User: The target is the regulatory protein RecX from Imperialibacter, possibly just one domain of it: MTEADKKRIKPHLSKMAHYCSMQERAVSDILLKLRSAALSDDDKNHIVATLKKEGFLDEARYARAFANDKFKLNQWGRIKIGYALRMKQVDSAIIEEGLEQIDKEDYQELIATLATRKLKDTRSTSAADRNNKIARFLLQRGFESDLVWKTIQALP

The starting design is an 87-residue minibinder: MTEKEKKRLKIFLDKLGAIGDYGPIQLKNLAEMIKRNAAAIASGKLTEEQKEALRKIARLFAEDIAKELEEALEELMKEYEEAKAAE

A model of the two together, with the target as the first chain:
Amino acid sequence: MTEADKKRIKPHLSKMAHYCSMQERAVSDILLKLRSAALSDDDKNHIVATLKKEGFLDEARYARAFANDKFKLNQWGRIKIGYALRMKQVDSAIIEEGLEQIDKEDYQELIATLATRKLKDTRSTSAADRNNKIARFLLQRGFESDLVWKTIQALP
Amino acid sequence: MTEKEKKRLKIFLDKLGAIGDYGPIQLKNLAEMIKRNAAAIASGKLTEEQKEALRKIARLFAEDIAKELEEALEELMKEYEEAKAAE
């Protein structure tokens, strides 16, 4: 890499390292930030590789943090979290690893909590209508169908 | 097509594929909801009011799916145009 290459790249590398220090980032976030920079594809690949080597950027760490945040703060199920990570262009194996960090008991407890909360807020014409309304609510949040219906069957 | 155009298009198509995979998952969930009511339907246990409630919730869930996919596509098209303009 020439001295001209280093001079061109260094300000962008420093800026992206700072960007990563503020929160976890996906590779796609870095490439989006660099889209209008006067950089070749090789330059951008070098920046990404350097950020990874220096520990600023790690998509496995990103996926775990993303999954934890969306589960705990937004109360999303794994299907919706996985979809959102695909939209960040995270590899499928990394997505699955990140989703596995969600504690299975905490996951089932959240579904039950949301179902119970929704039950209290739902007006319905029958038990079946009630259950369908609760199911719609949970399914649109990305919880798996078998878990949703199992939870609904356990409702009073 | 230039290499920049090819890369921009590839990102667009990858994300469009993610949207296209997510939709069928949600449609399977809708179908499962309907199937879980099928035994009651087949046995004649549902009143006309209960049948109408099922039709309504199925329609609303289908509308949820459609709205989510439409919003995702609109955001993807906006992102694509912004990427094109930045080049």

What is the site like?

Expert: Structures and outcomes here are computed predictions, not laboratory measurements. The binder's two helices span a target patch around I79, Y83, R86 and M87 and another around N132, R136, L139 and W149. Both mix hydrophobic surface with positive charge.

User: The first trial combines D21->N in binder helix 1 with Q50->H and A86->G in helix 2. What happens?

Expert: It ranks far worse than the start, which remains the current lead. Originally, binder D21 forms a salt bridge with target R86, Q50 grazes target S126, and A86 rests against target R35. Losing the charge could be costly, but the variant cannot be placed reliably, and no single change can be blamed.

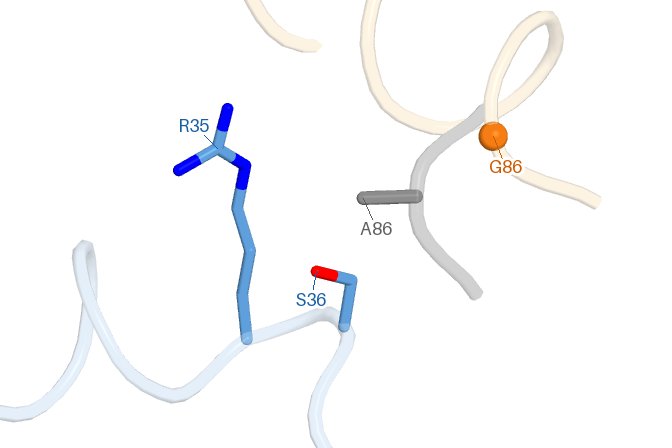
A86->G near target R35 and S36, with the variant overlaid on the earlier pose; old side chains are gray, new ones orange and target residues blue. Throughout, dashed lines are the polar contacts of just the one model drawn; the text counts only contacts that most of the models share.

User: What about I19->V in helix 1?

Expert: Predicted binding is weaker, so I19 stays. Both side chains lie against target Y83 and M87, and binder L76 gains a contact with M87. Valine is one carbon smaller and probably fills this hydrophobic patch less well.

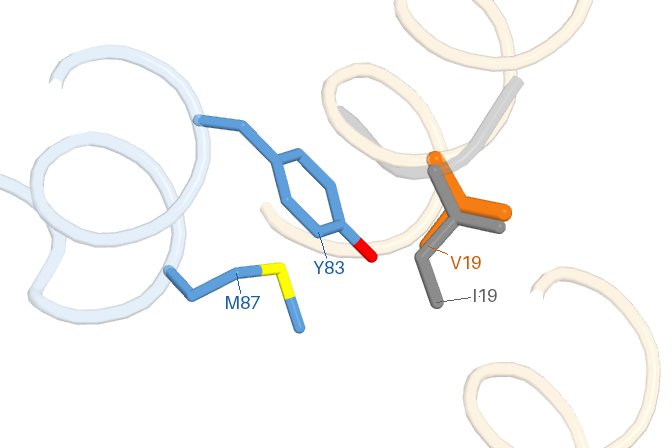
I19->V beside target Y83 and M87.

User: And A53->Y in helix 2?

Expert: This scores far below the current lead. Tyrosine keeps alanine's contact with target D129 and adds hydrogen bonds to D129 and N132, but binder I57 loses its packing against target N132, K133 and R136. The bulky ring may wedge the surfaces apart, costing more than the new bonds repay.

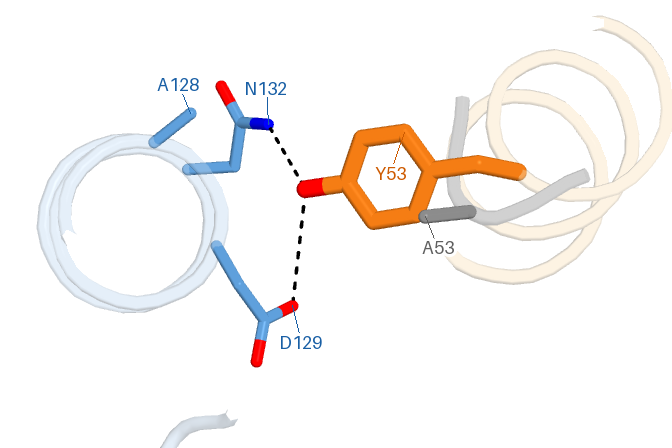
A53->Y with target A128, D129 and N132, the old binder overlaid on the new pose.

User: How does A86->F, at the end of helix 2, fare?

Expert: Predicted affinity is much lower, and the change is dropped. Alanine touches target R35, while phenylalanine also reaches S36. Far along the helix, binder I57 loses contact with target K133 and R136, suggesting that bulk at the tip shifts how the helix sits.

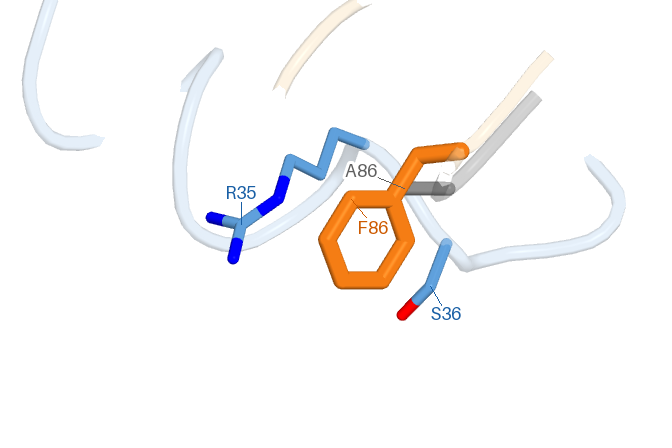
A86->F next to target R35 and S36.

User: What does Q26->M in helix 1 do?

Expert: It ranks better and becomes the current lead. Both glutamine and methionine only brush target L139 and Q140, so the contacts do not explain the gain. A less polar side chain may simply be easier to accommodate near the leucine.

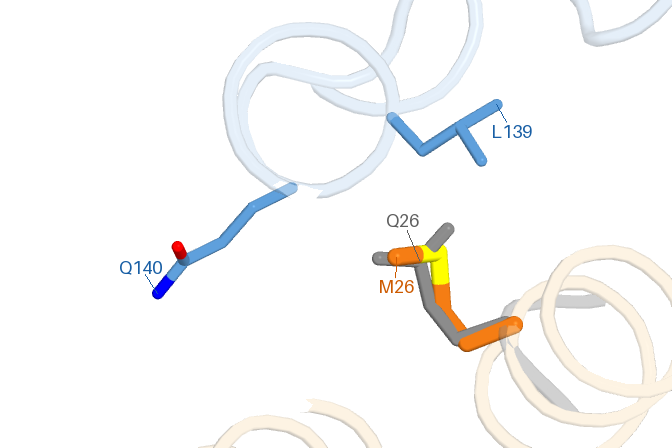
Q26->M near target L139 and Q140.

User: And A18->V in the same helix?

Expert: The change is computed to be strongly unfavorable, so A18 is kept. Alanine sits against target R86, and valine also meets Y83 and M87. Elsewhere, binder I11, E49 and I57 lose contacts, while binder K56 pairs with target D129 but approaches the like-charged K133. The branched side chain may crowd a snug spot and displace the binder.

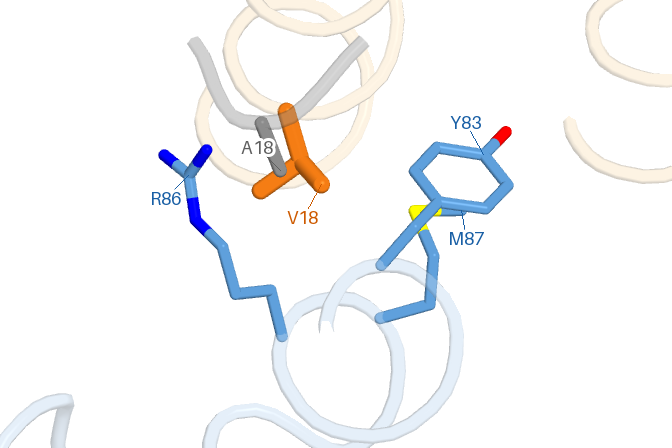
A18->V among target Y83, R86 and M87.

User: What comes of I34->A, K35->R and A40->E together, all in helix 1?

Expert: Predicted binding is stronger, and all three join M26 in the current lead. Binder positions 34 and 35 make no lasting target contact before or after, whereas E40 newly reaches target A128. Binder Q50 also settles against target T125 and S126, hydrogen bonding to the T125 backbone, although M33, E49 and L60 lose contacts. The trial cannot separate the contributions of the three changes.

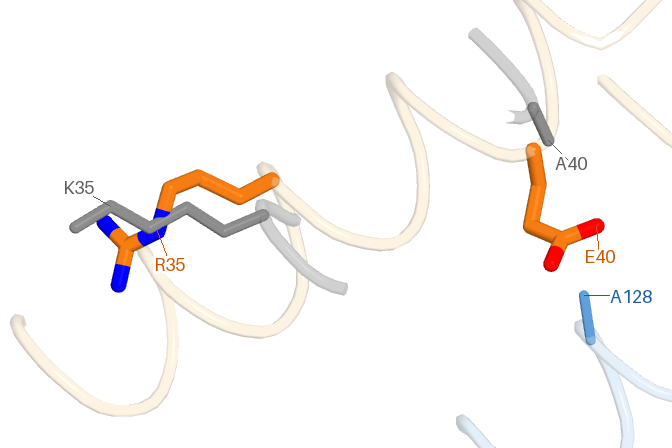
A40->E and K35->R, shown with target A128.

User: How about K7->L, early in helix 1?

Expert: It ranks far worse than the current lead. Lysine forms a salt bridge with target D41, while leucine finds no steady partner. Distant contacts shift too, including loss of binder Q50's hydrogen bond, so the charge pair probably helps hold the whole binder in position.

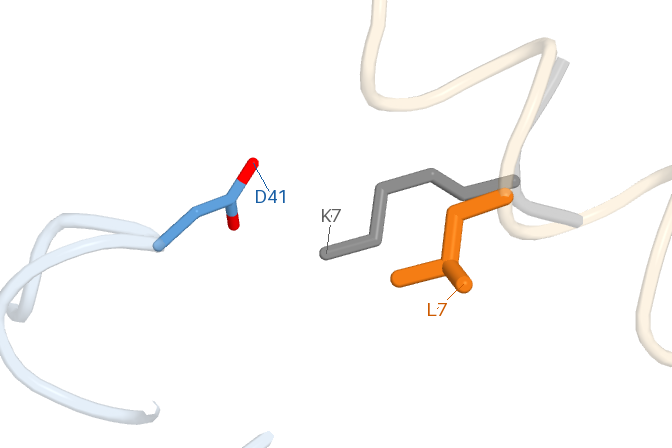
K7->L with target D41.

User: And R36->F, later in that helix?

Expert: Predicted affinity is essentially unchanged, and the current lead keeps R36. Arginine lies against target W149, whereas phenylalanine meets target A128 and N132. Binder E32 also trades its contact with W149 for a hydrogen bond to target S145, so gains and losses may cancel.

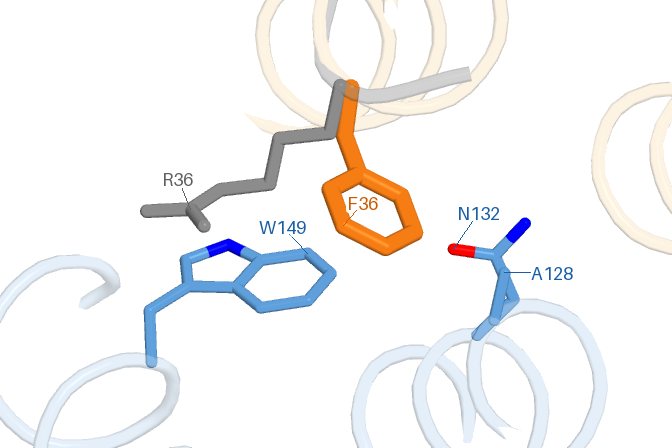
R36->F with target A128, N132 and W149.

User: What happens with D64->W in helix 2?

Expert: The variant scores far below the current lead. Aspartate makes a salt bridge with target R136 and a hydrogen bond to Q140. There is no dependable placement for the tryptophan variant, but a large neutral ring is unlikely to replace those polar interactions.

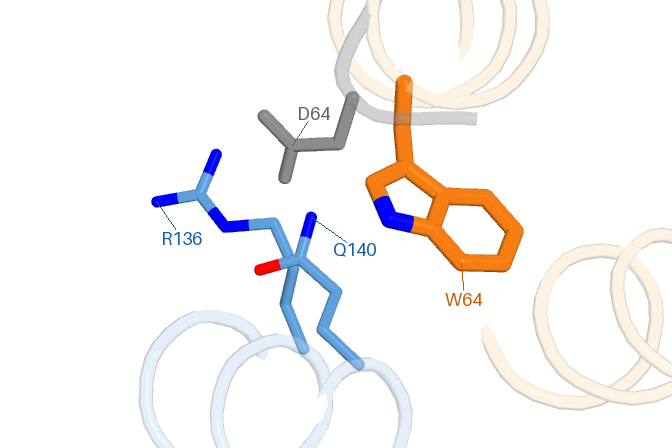
D64->W near target R136 and Q140.

User: What about L46->F, in the loop between the helices?

Expert: Predicted binding is weaker, so L46 remains. Leucine skims target S126, while phenylalanine leans on A128. Despite some new packing elsewhere, binder E40 loses its contact with A128 and Q50 loses its hydrogen bond. The ring may compete with E40 for space.

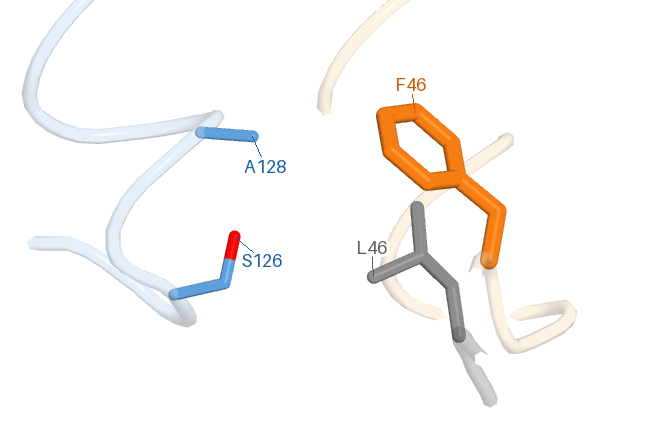
L46->F beside target S126 and A128.

User: How does R36->E in helix 1 do alongside D64->N and E82->T in helix 2?

Expert: The combination is computed to be highly unfavorable and is discarded. Binder E36 still touches target W149, and T82 grazes target R35 where glutamate had no steady contact. N64 stays against target Q140 but loses both the hydrogen bond to it and the salt bridge to R136. That loss is a plausible cause, though it is not isolated here.

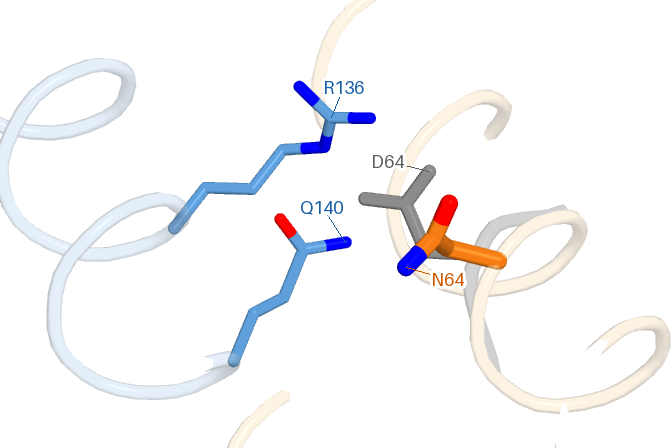
D64->N with target R136 and Q140.

User: And Q50->K, F61->E and D64->Q, all in helix 2?

Expert: Predicted affinity is far lower, so none is kept. Binder K50 still touches target T125 and S126, but without the backbone hydrogen bond. E61 gives up phenylalanine's packing against target L139 and takes over the bonds to R136 and Q140, which Q64 hardly reaches. Moving the negative charge apparently cannot offset the combined losses.

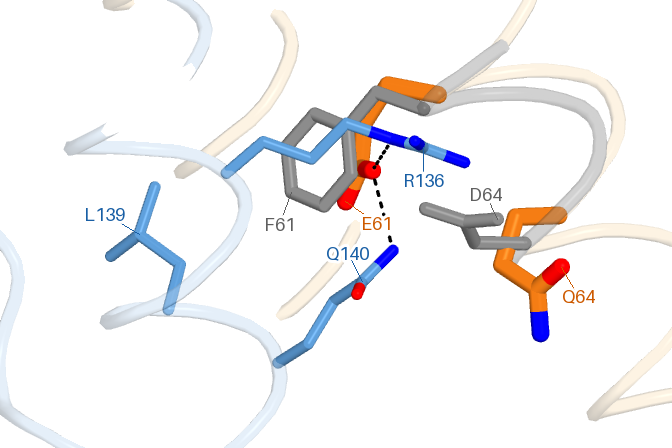
F61->E and D64->Q with target R136, L139 and Q140.

User: What does P24->I in helix 1 do?

Expert: It scores above the current lead and replaces it. Neither residue makes steady contact with the target. However, binder M33, A53 and L60 gain contacts with target W149, D129 and R136, respectively, while A53 leaves T125. Proline lacks the backbone NH used in helical hydrogen bonds, so replacing it may give a more regular helix that seats better.

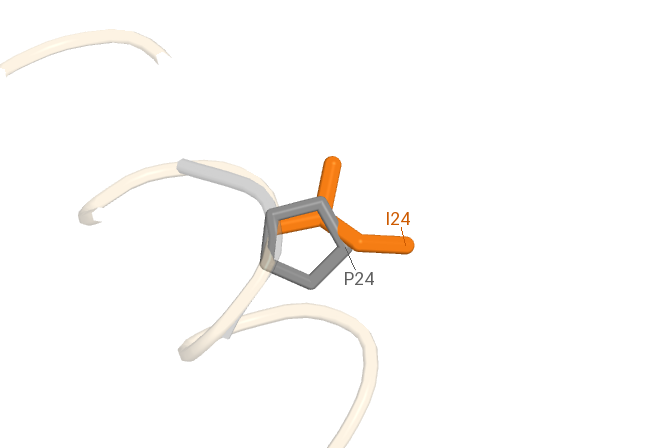
P24->I, with no target residue close enough to be drawn.

User: And F61->Y in helix 2?

Expert: It ranks about level with the current lead, which keeps F61. Either ring lies against target R136 and L139, so the added hydroxyl seems to offer little. Binder K15's hydrogen bond to the target M87 backbone and E68's salt bridge to target K80 disappear without an evident net cost.

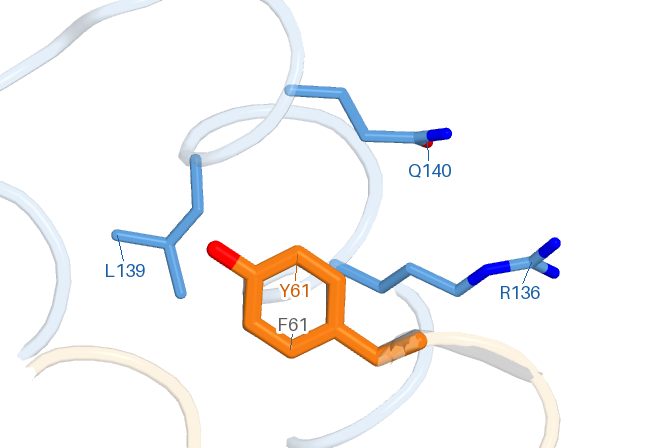
F61->Y beside target R136, L139 and Q140.

User: Which design is best overall?

Expert: The one carrying P24->I, Q26->M, I34->A, K35->R and A40->E ranks far better than the start, and its interface is confidently predicted.

Its sequence is: MTEKEKKRLKIFLDKLGAIGDYGIIMLKNLAEMARRNAAEIASGKLTEEQKEALRKIARLFAEDIAKELEEALEELMKEYEEAKAAE

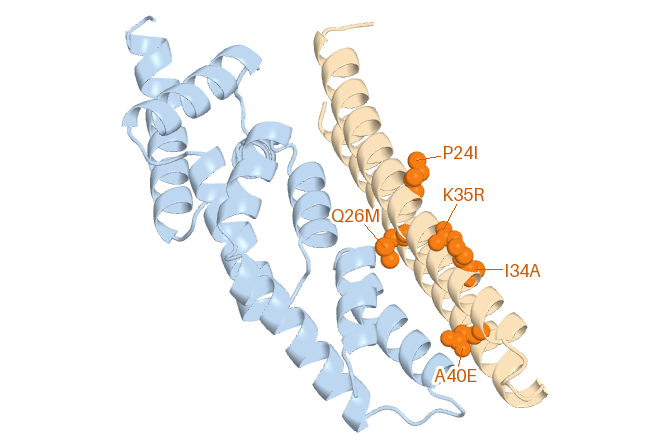
The whole final complex, with the target pale blue, the binder pale orange and side chains that differ from the start as orange spheres.

User: What does this target want from a binder?

Expert: The predictions favor hydrophobic packing framed by complementary charges. Binder I19, Y22 and I25 cover the target's I79, Y83 and M87 patch, with isoleucine preferred to valine at 19. Binder M33, I57, L60 and F61 surround target R136, and either phenylalanine or tyrosine serves at 61. Several of these positions are never varied, so their roles rest on modelled contacts alone.

Among the polar contacts, a positive side chain at binder 7, facing target D41, has direct support. Acidic residues at 21 and 64, facing target R86 and R136, also appear favored, as does glutamine at 50 for the target T125 backbone, though much of that evidence comes from combined changes.

The predictions disfavor removing those charge pairs or adding bulk at binder A18, L46, A53 and A86, where new local contacts come with losses elsewhere. They favor keeping the central contacts and refining around them, with methionine at 26 and a residue better suited to a helix than proline at 24.